# Reading the interface of a minibinder against a MoaD/ThiS family protein

The starting design was a 66-residue minibinder that laid two helices against a MoaD/ThiS family protein from Planctomycetota. All structures and binding outcomes here were predicted by computer, and none was measured.

Target: MLRGKDRADEIEHRRLTTSTTITIHVPRELRVECNGARELSLSASSVRAALDELKRQLPTLYRNICDETGAVRRHLNLFVNSAHVRERQGLETVLVPGDTLFILPAVSGG

Starting binder: GSLEGIFDFLVEAAADQMMKVVKKAKETGDPEETARELRRIVETAAKPFLTMLKQYLELRRRRGGQ

Backbone model:
Amino acid sequence: MLRGKDRADEIEHRRLTTSTTITIHVPRELRVECNGARELSLSASSVRAALDELKRQLPTLYRNICDETGAVRRHLNLFVNSAHVRERQGLETVLVPGDTLFILPAVSGG
Amino acid sequence: GSLEGIFDFLVEAAADQMMKVVKKAKETGDPEETARELRRIVETAAKPFLTMLKQYLELRRRRGGQ
């Protein structure tokens, strides 16, 4: 089993070679699934690719974000930078280097 | 999630990014670049909160309009 630091080093190295490196901000409730990390850095050119990379590297975290069909769980909202993915191309939304992905819980109306 | 919880999360994310900007600024010493980066961080975090606030107010309006 690779340590999170070793895996993070591999992702960081790729970032210097033309890959699309992005930052994912992890909500507090999910941080136990990524060793307490507040953010993750990984290479992906779309939201779907980012989620697929999470499935590969951190499957327990992935299962908290997506269901078995690959859809984002209904209680979560994904933002690329300032825009909810539903305002763009959903999970096919294109990512460029330096983009941020926020994983936010849905607001309750109460 | 509560609006307050969402706000706290976005503030935390912005503060973490701002700390990276501070570390960079200690090496480069370029105040104008630093100011631009800090402004961008705040703006990027503020807009998702405004989106969630609009959703909250719409939900409340529908419930209050019934």

On binder helix 1, F9 rested against target H25, V26, P27 and L104. Binder E12 formed salt bridges with target R28, R31 and R38, while binder D16 and K20 paired with target R38 and E39, respectively. Helix 2 covered target F79 and F102, and the backbone of binder G1 hydrogen-bonded to target loop residues A106 and S108.

## Round 1

With T to S at position 44, the predicted interaction stayed about the same. On helix 2, threonine had touched target N81 and F102. Serine, a methyl group smaller, kept only N81, and binder P48 also lost target F102. Those contacts apparently counted for little here. The starting design remained the running best.

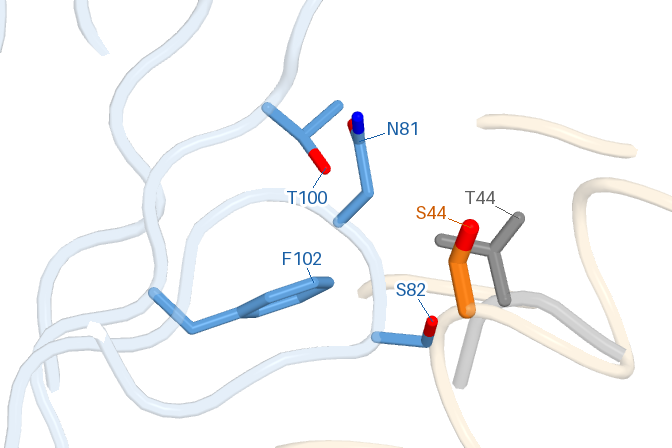
T to S at position 44, with the old side chain gray, the new one orange, and target N81, S82, T100 and F102 blue. Throughout, dashed lines are the polar contacts of just the one model drawn; some don't hold up in repeat predictions, and the text doesn't count them.

## Round 2

Q to M at position 17 was expected to raise affinity greatly. This helix 1 side chain moved from target H25 to F102. Methionine's flexible, nonpolar chain probably suited that aromatic strand surface better than a polar amide. The substitution was carried forward.

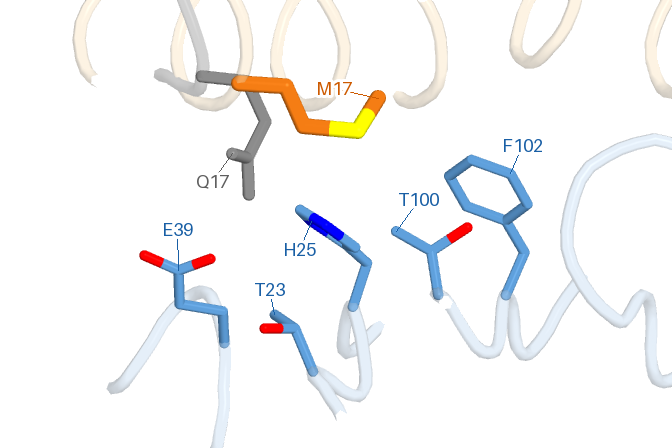
Q to M at position 17, with target H25, T100 and F102.

## Round 3

Once G to Y at position 1, P to Y at position 48 and M to I at position 52 were in, predicted affinity was far lower. Binder G1 had held the target loop, while P48 and M52 shared target F79. The variant could not be placed reliably, so its contacts offered no explanation, and it was dropped.

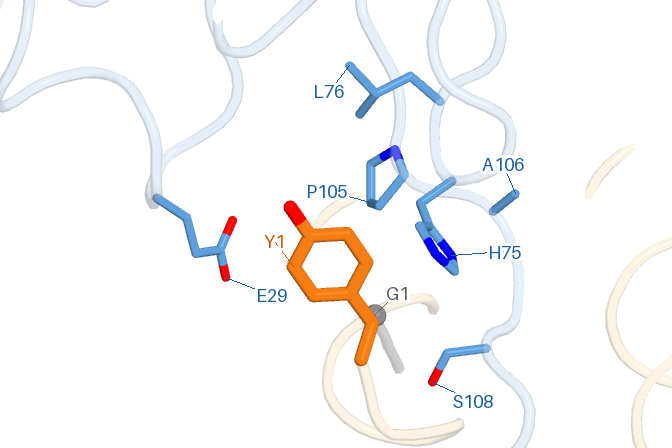
G to Y at position 1, with target P105, A106 and S108.

## Round 4

According to the prediction, D to E at position 8 made the binder about as good at holding the target. Either acid only grazed target R28, so the extra length apparently bought nothing. Binder D8 stayed.

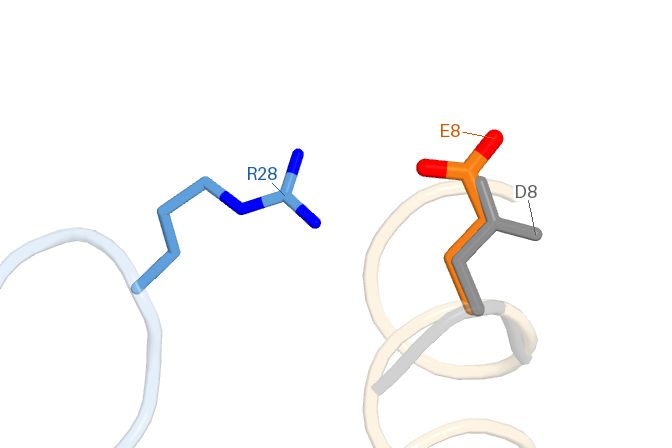
D to E at position 8, with target R28.

## Round 5

After G to L at position 1, the modelled interaction weakened sharply. Leucine kept the backbone hydrogen bonds to target A106 and S108 and added contact with P105, so the contacts did not explain the loss. The running best kept glycine.

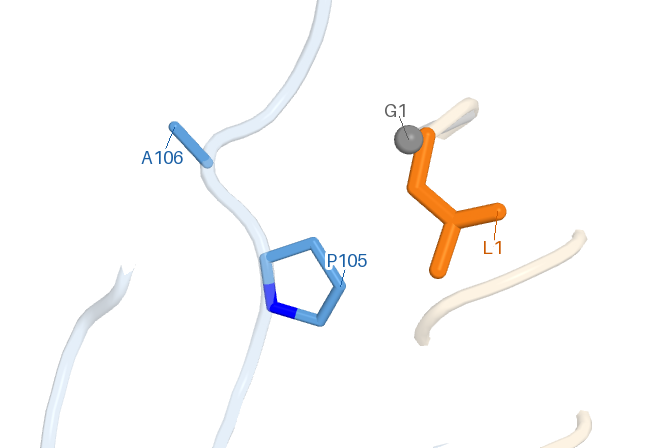
G to L at position 1, with target P105 and A106.

## Round 6

I to Y at position 6 was expected to lower affinity greatly. Isoleucine had sat against target P105 and V107, whereas the tyrosine variant had no dependable binding geometry and was discarded. Its ring may have been too bulky for that spot.

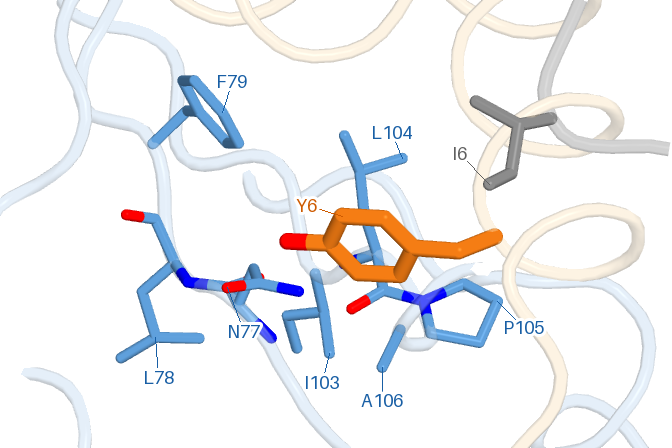
I to Y at position 6, overlaid on the earlier design's pose, with target F79, L104 and P105.

## Round 7

With G to S at position 1, S to P at position 2 and P to I at position 48, predicted affinity was much higher. Binder S1 gave up glycine's hydrogen bonds, P2 gained target V107, and I48 covered target F79, S82 and F102 as proline had. Elsewhere, binder T44 and L59 gained target S82 and S108, respectively, while binder L10 lost target F102 and L104, and binder M52 lost target A106.

Proline generally suits the start of a helix better than the middle, and isoleucine suits aromatic neighbors, but no substitution was isolated. All three joined M17 in the running best.

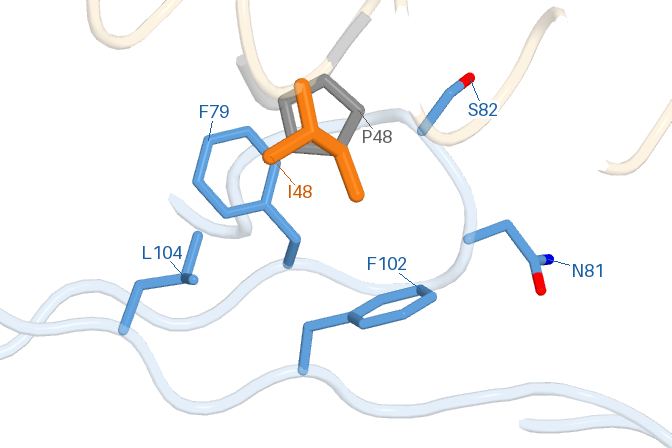
P to I at position 48, with target F79, S82 and F102.

## Round 8

In the prediction, P to S at position 2, M to K at position 17 and P to E at position 31 made the binder worse at holding the target. Serine kept target V107 and hydrogen-bonded to the S108 backbone, while position 31 stayed off the interface. Lysine kept target F102 but traded H25 for a hydrogen bond to T100. Its charge beside the ring may have hurt, as may binder D16 approaching the like-charged target E39. None was kept.

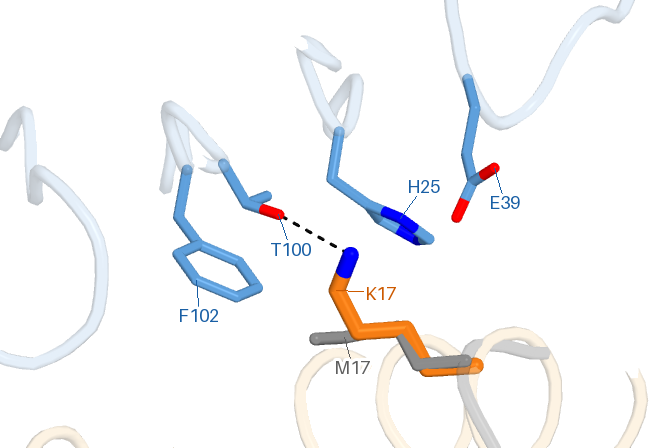
M to K at position 17, with target H25, E39, T100 and F102.

## Round 9

Once A to I at position 13, K to Q at position 47 and Y to F at position 56 were introduced, the computed interaction weakened greatly. Positions 47 and 56 retained target S82 and V107, respectively. Isoleucine reached target F102 as well as H25, but binder F9 lost that histidine. Crowding at position 13 was a possible cause, and the set was dropped.

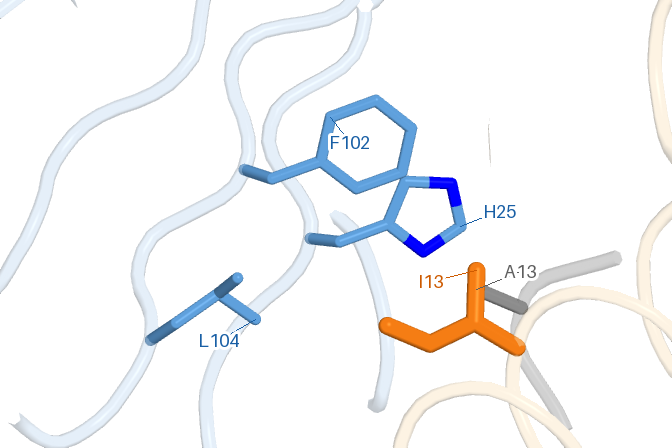
A to I at position 13, with target H25, F102 and L104.

## Round 10

I to F at position 6 was expected to cut affinity sharply. Isoleucine now only brushed target L104, P105 and V107. Phenylalanine pressed against L104 and V107, while binder M17 lost target H25. As with tyrosine, a ring here may have disturbed how helix 1 sat. Isoleucine stayed.

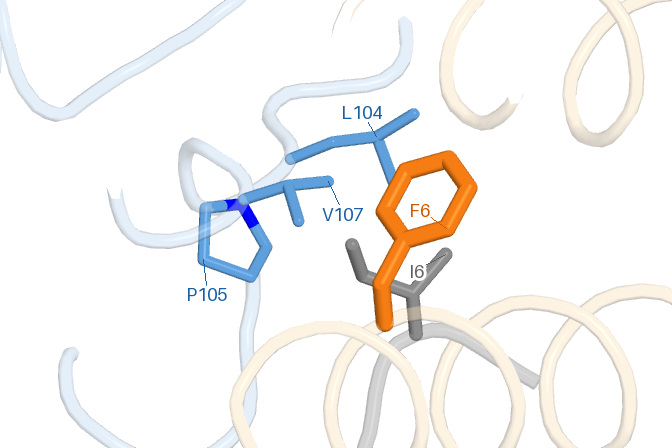
I to F at position 6, with target L104, P105 and V107.

## Round 11

With E to D at position 12, K to R at position 47 and I to Y at position 48, predicted affinity was far lower. No trustworthy arrangement emerged, and the variant was discarded. Aspartate might have fallen short of the target arginines, or tyrosine might have crowded target F79 and F102, but neither was tested alone.

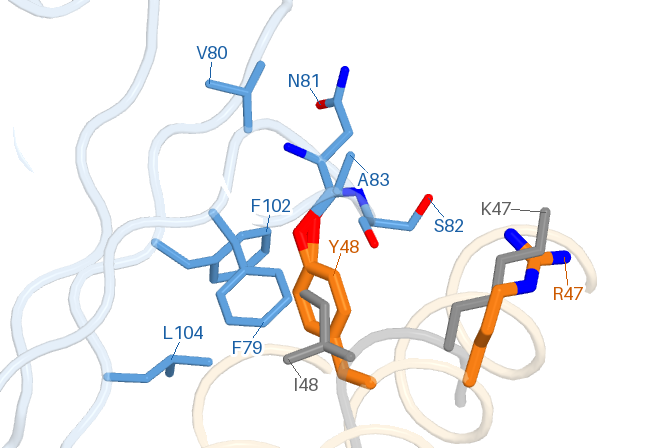
I to Y at position 48 and K to R at position 47, with target F79, S82 and F102.

## Round 12

According to the prediction, P to S at position 2, D to E at position 8 and Y to D at position 56 left the binder's hold about the same. Binder E8 skimmed target R28, and D56 still met target V107. Binder positions 2 and 59 lost their contacts, but S1 gained target P105 and backbone hydrogen bonds to A106 and S108, perhaps compensating. The running best stood.

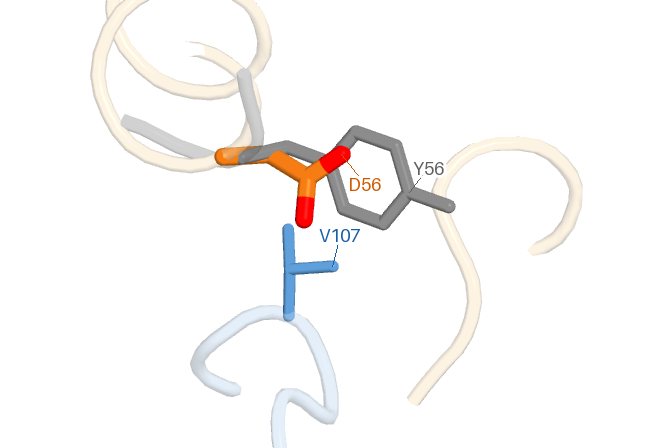
Y to D at position 56, with target V107.

## Round 13

After M to K at position 17, K to R at position 47 and Y to D at position 56, the modelled interaction weakened. Positions 47 and 56 kept their partners. Lysine at 17 exchanged target H25 and F102 for a hydrogen bond to T100, and binder D16 again neared target E39. The echo of round 8 cast suspicion on K17 without isolating it. None was kept.

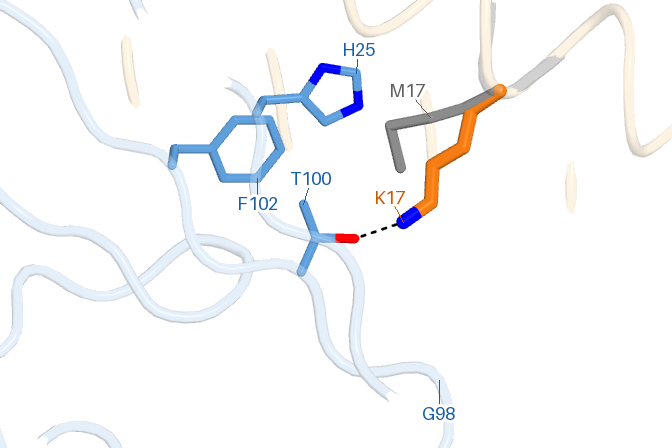
M to K at position 17, with target H25, G98, T100 and F102.

## Round 14

F to M at position 9 was expected to lower affinity. Methionine kept target P27 and L104 but swapped H25 and V26 for R28 and P105, and binder M17 also lost target H25. The flat ring probably fitted this surface better, and it stayed.

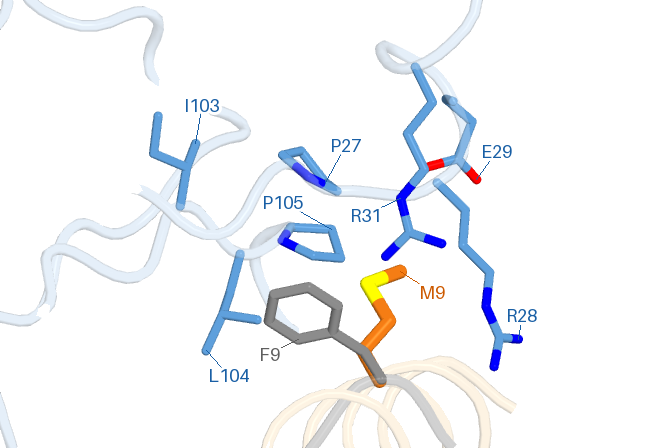
F to M at position 9, with target P27, R28, L104 and P105.

## Round 15

With P to W at position 2, D to Q at position 16 and T to E at position 44, predicted affinity was lower. Tryptophan added hydrogen bonds to the backbone of target P105 and A106. However, binder Q16 could not form a salt bridge with target R38, binder E12 lost its bridge to target R28, and position 44 lost target F102. Those losses may have outweighed the gains, and the set was dropped.

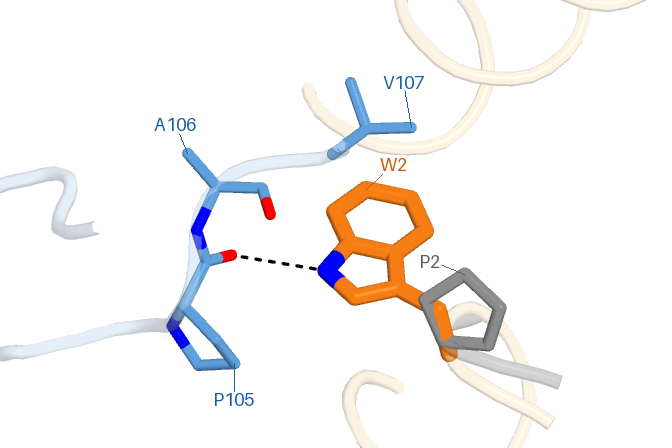
P to W at position 2, with target P105, A106 and V107.

## Round 16

In the prediction, Q to N at position 55 made the binder's hold no clearly better or worse. Glutamine had only skirted target N77, R86 and V107, so losing N77 with the shorter amide probably cost little. Glutamine stayed.

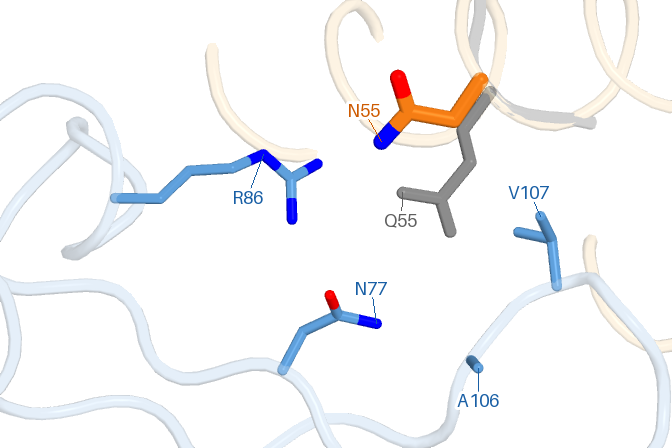
Q to N at position 55, with target N77, R86 and V107.

## Round 17

Once E to T at position 27, M to E at position 52 and L to E at position 59 were introduced, the computed interaction weakened. Binder position 27 had no lasting contact either way, and position 59 loosened from target S108. Binder E52 hydrogen-bonded to target N77 but put a charge against F79, where methionine had lain, plausibly at a cost in shedding water. None was kept.

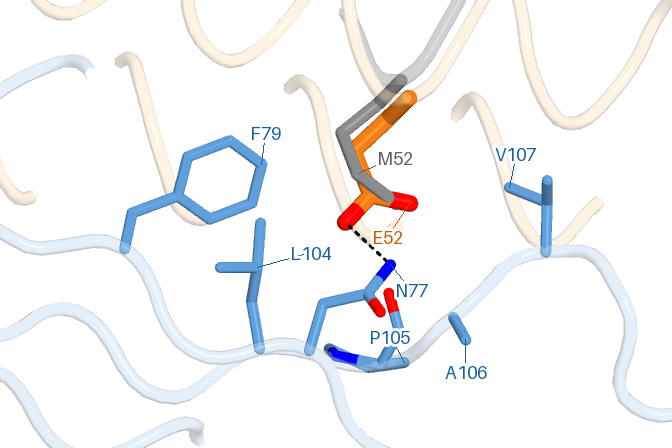
M to E at position 52, with target N77, F79 and L104.

## Round 18

K to L at position 47 was expected to leave affinity essentially intact. Both side chains leaned on target S82, suggesting that this contact needed no charge. The running best kept lysine.

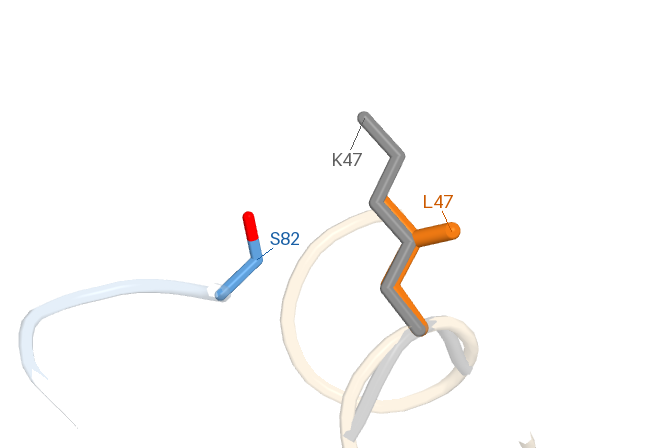
K to L at position 47, with target S82.

## Round 19

With A to N at position 13, predicted affinity was far lower. Asparagine added a hydrogen bond to target H25, which alanine had simply touched, but binder M17 lost target F102. As with isoleucine, a larger residue here may have displaced its neighbors. Alanine stayed.

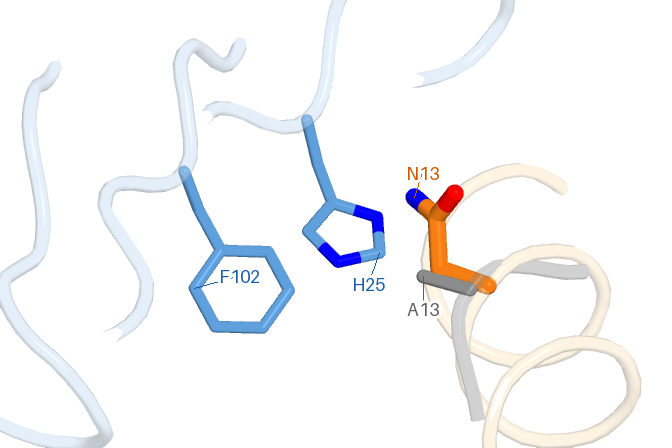
A to N at position 13, with target H25 and F102.

## What the predictions favored

The overall best came from round 7 and was predicted to bind far better than the start. It carried G to S at position 1, S to P at position 2, Q to M at position 17 and P to I at position 48.

Final binder: SPLEGIFDFLVEAAADMMMKVVKKAKETGDPEETARELRRIVETAAKIFLTMLKQYLELRRRRGGQ

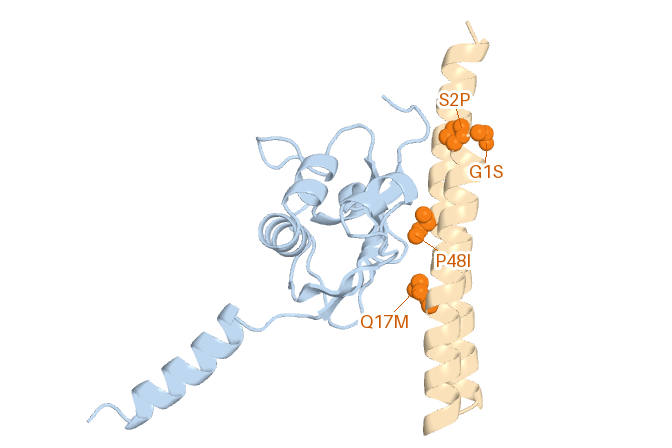
The final complex, with the target pale blue, the binder pale orange and side chains that differ from the start as orange spheres.

The predictions favored nonpolar cover over target H25, F79 and F102. On the binder, that meant phenylalanine at 9, a small alanine at 13 and methionine at 17, each supported by a single substitution. Binder I48 and M52, and the acids E12 and D16 facing the target arginines, belonged to the favored interface too, though they were only changed in combinations. Binder positions 8, 44, 47 and 55 tolerated the single substitutions tried.

The predictions disfavored leucine at binder position 1, aromatic rings at 6 and larger residues at 13. Less certainly, they disfavored tyrosine at 48 and charges at 17 or 52. An added contact or hydrogen bond was no guarantee of improvement, especially when binder F9 or M17 lost a partner in the process.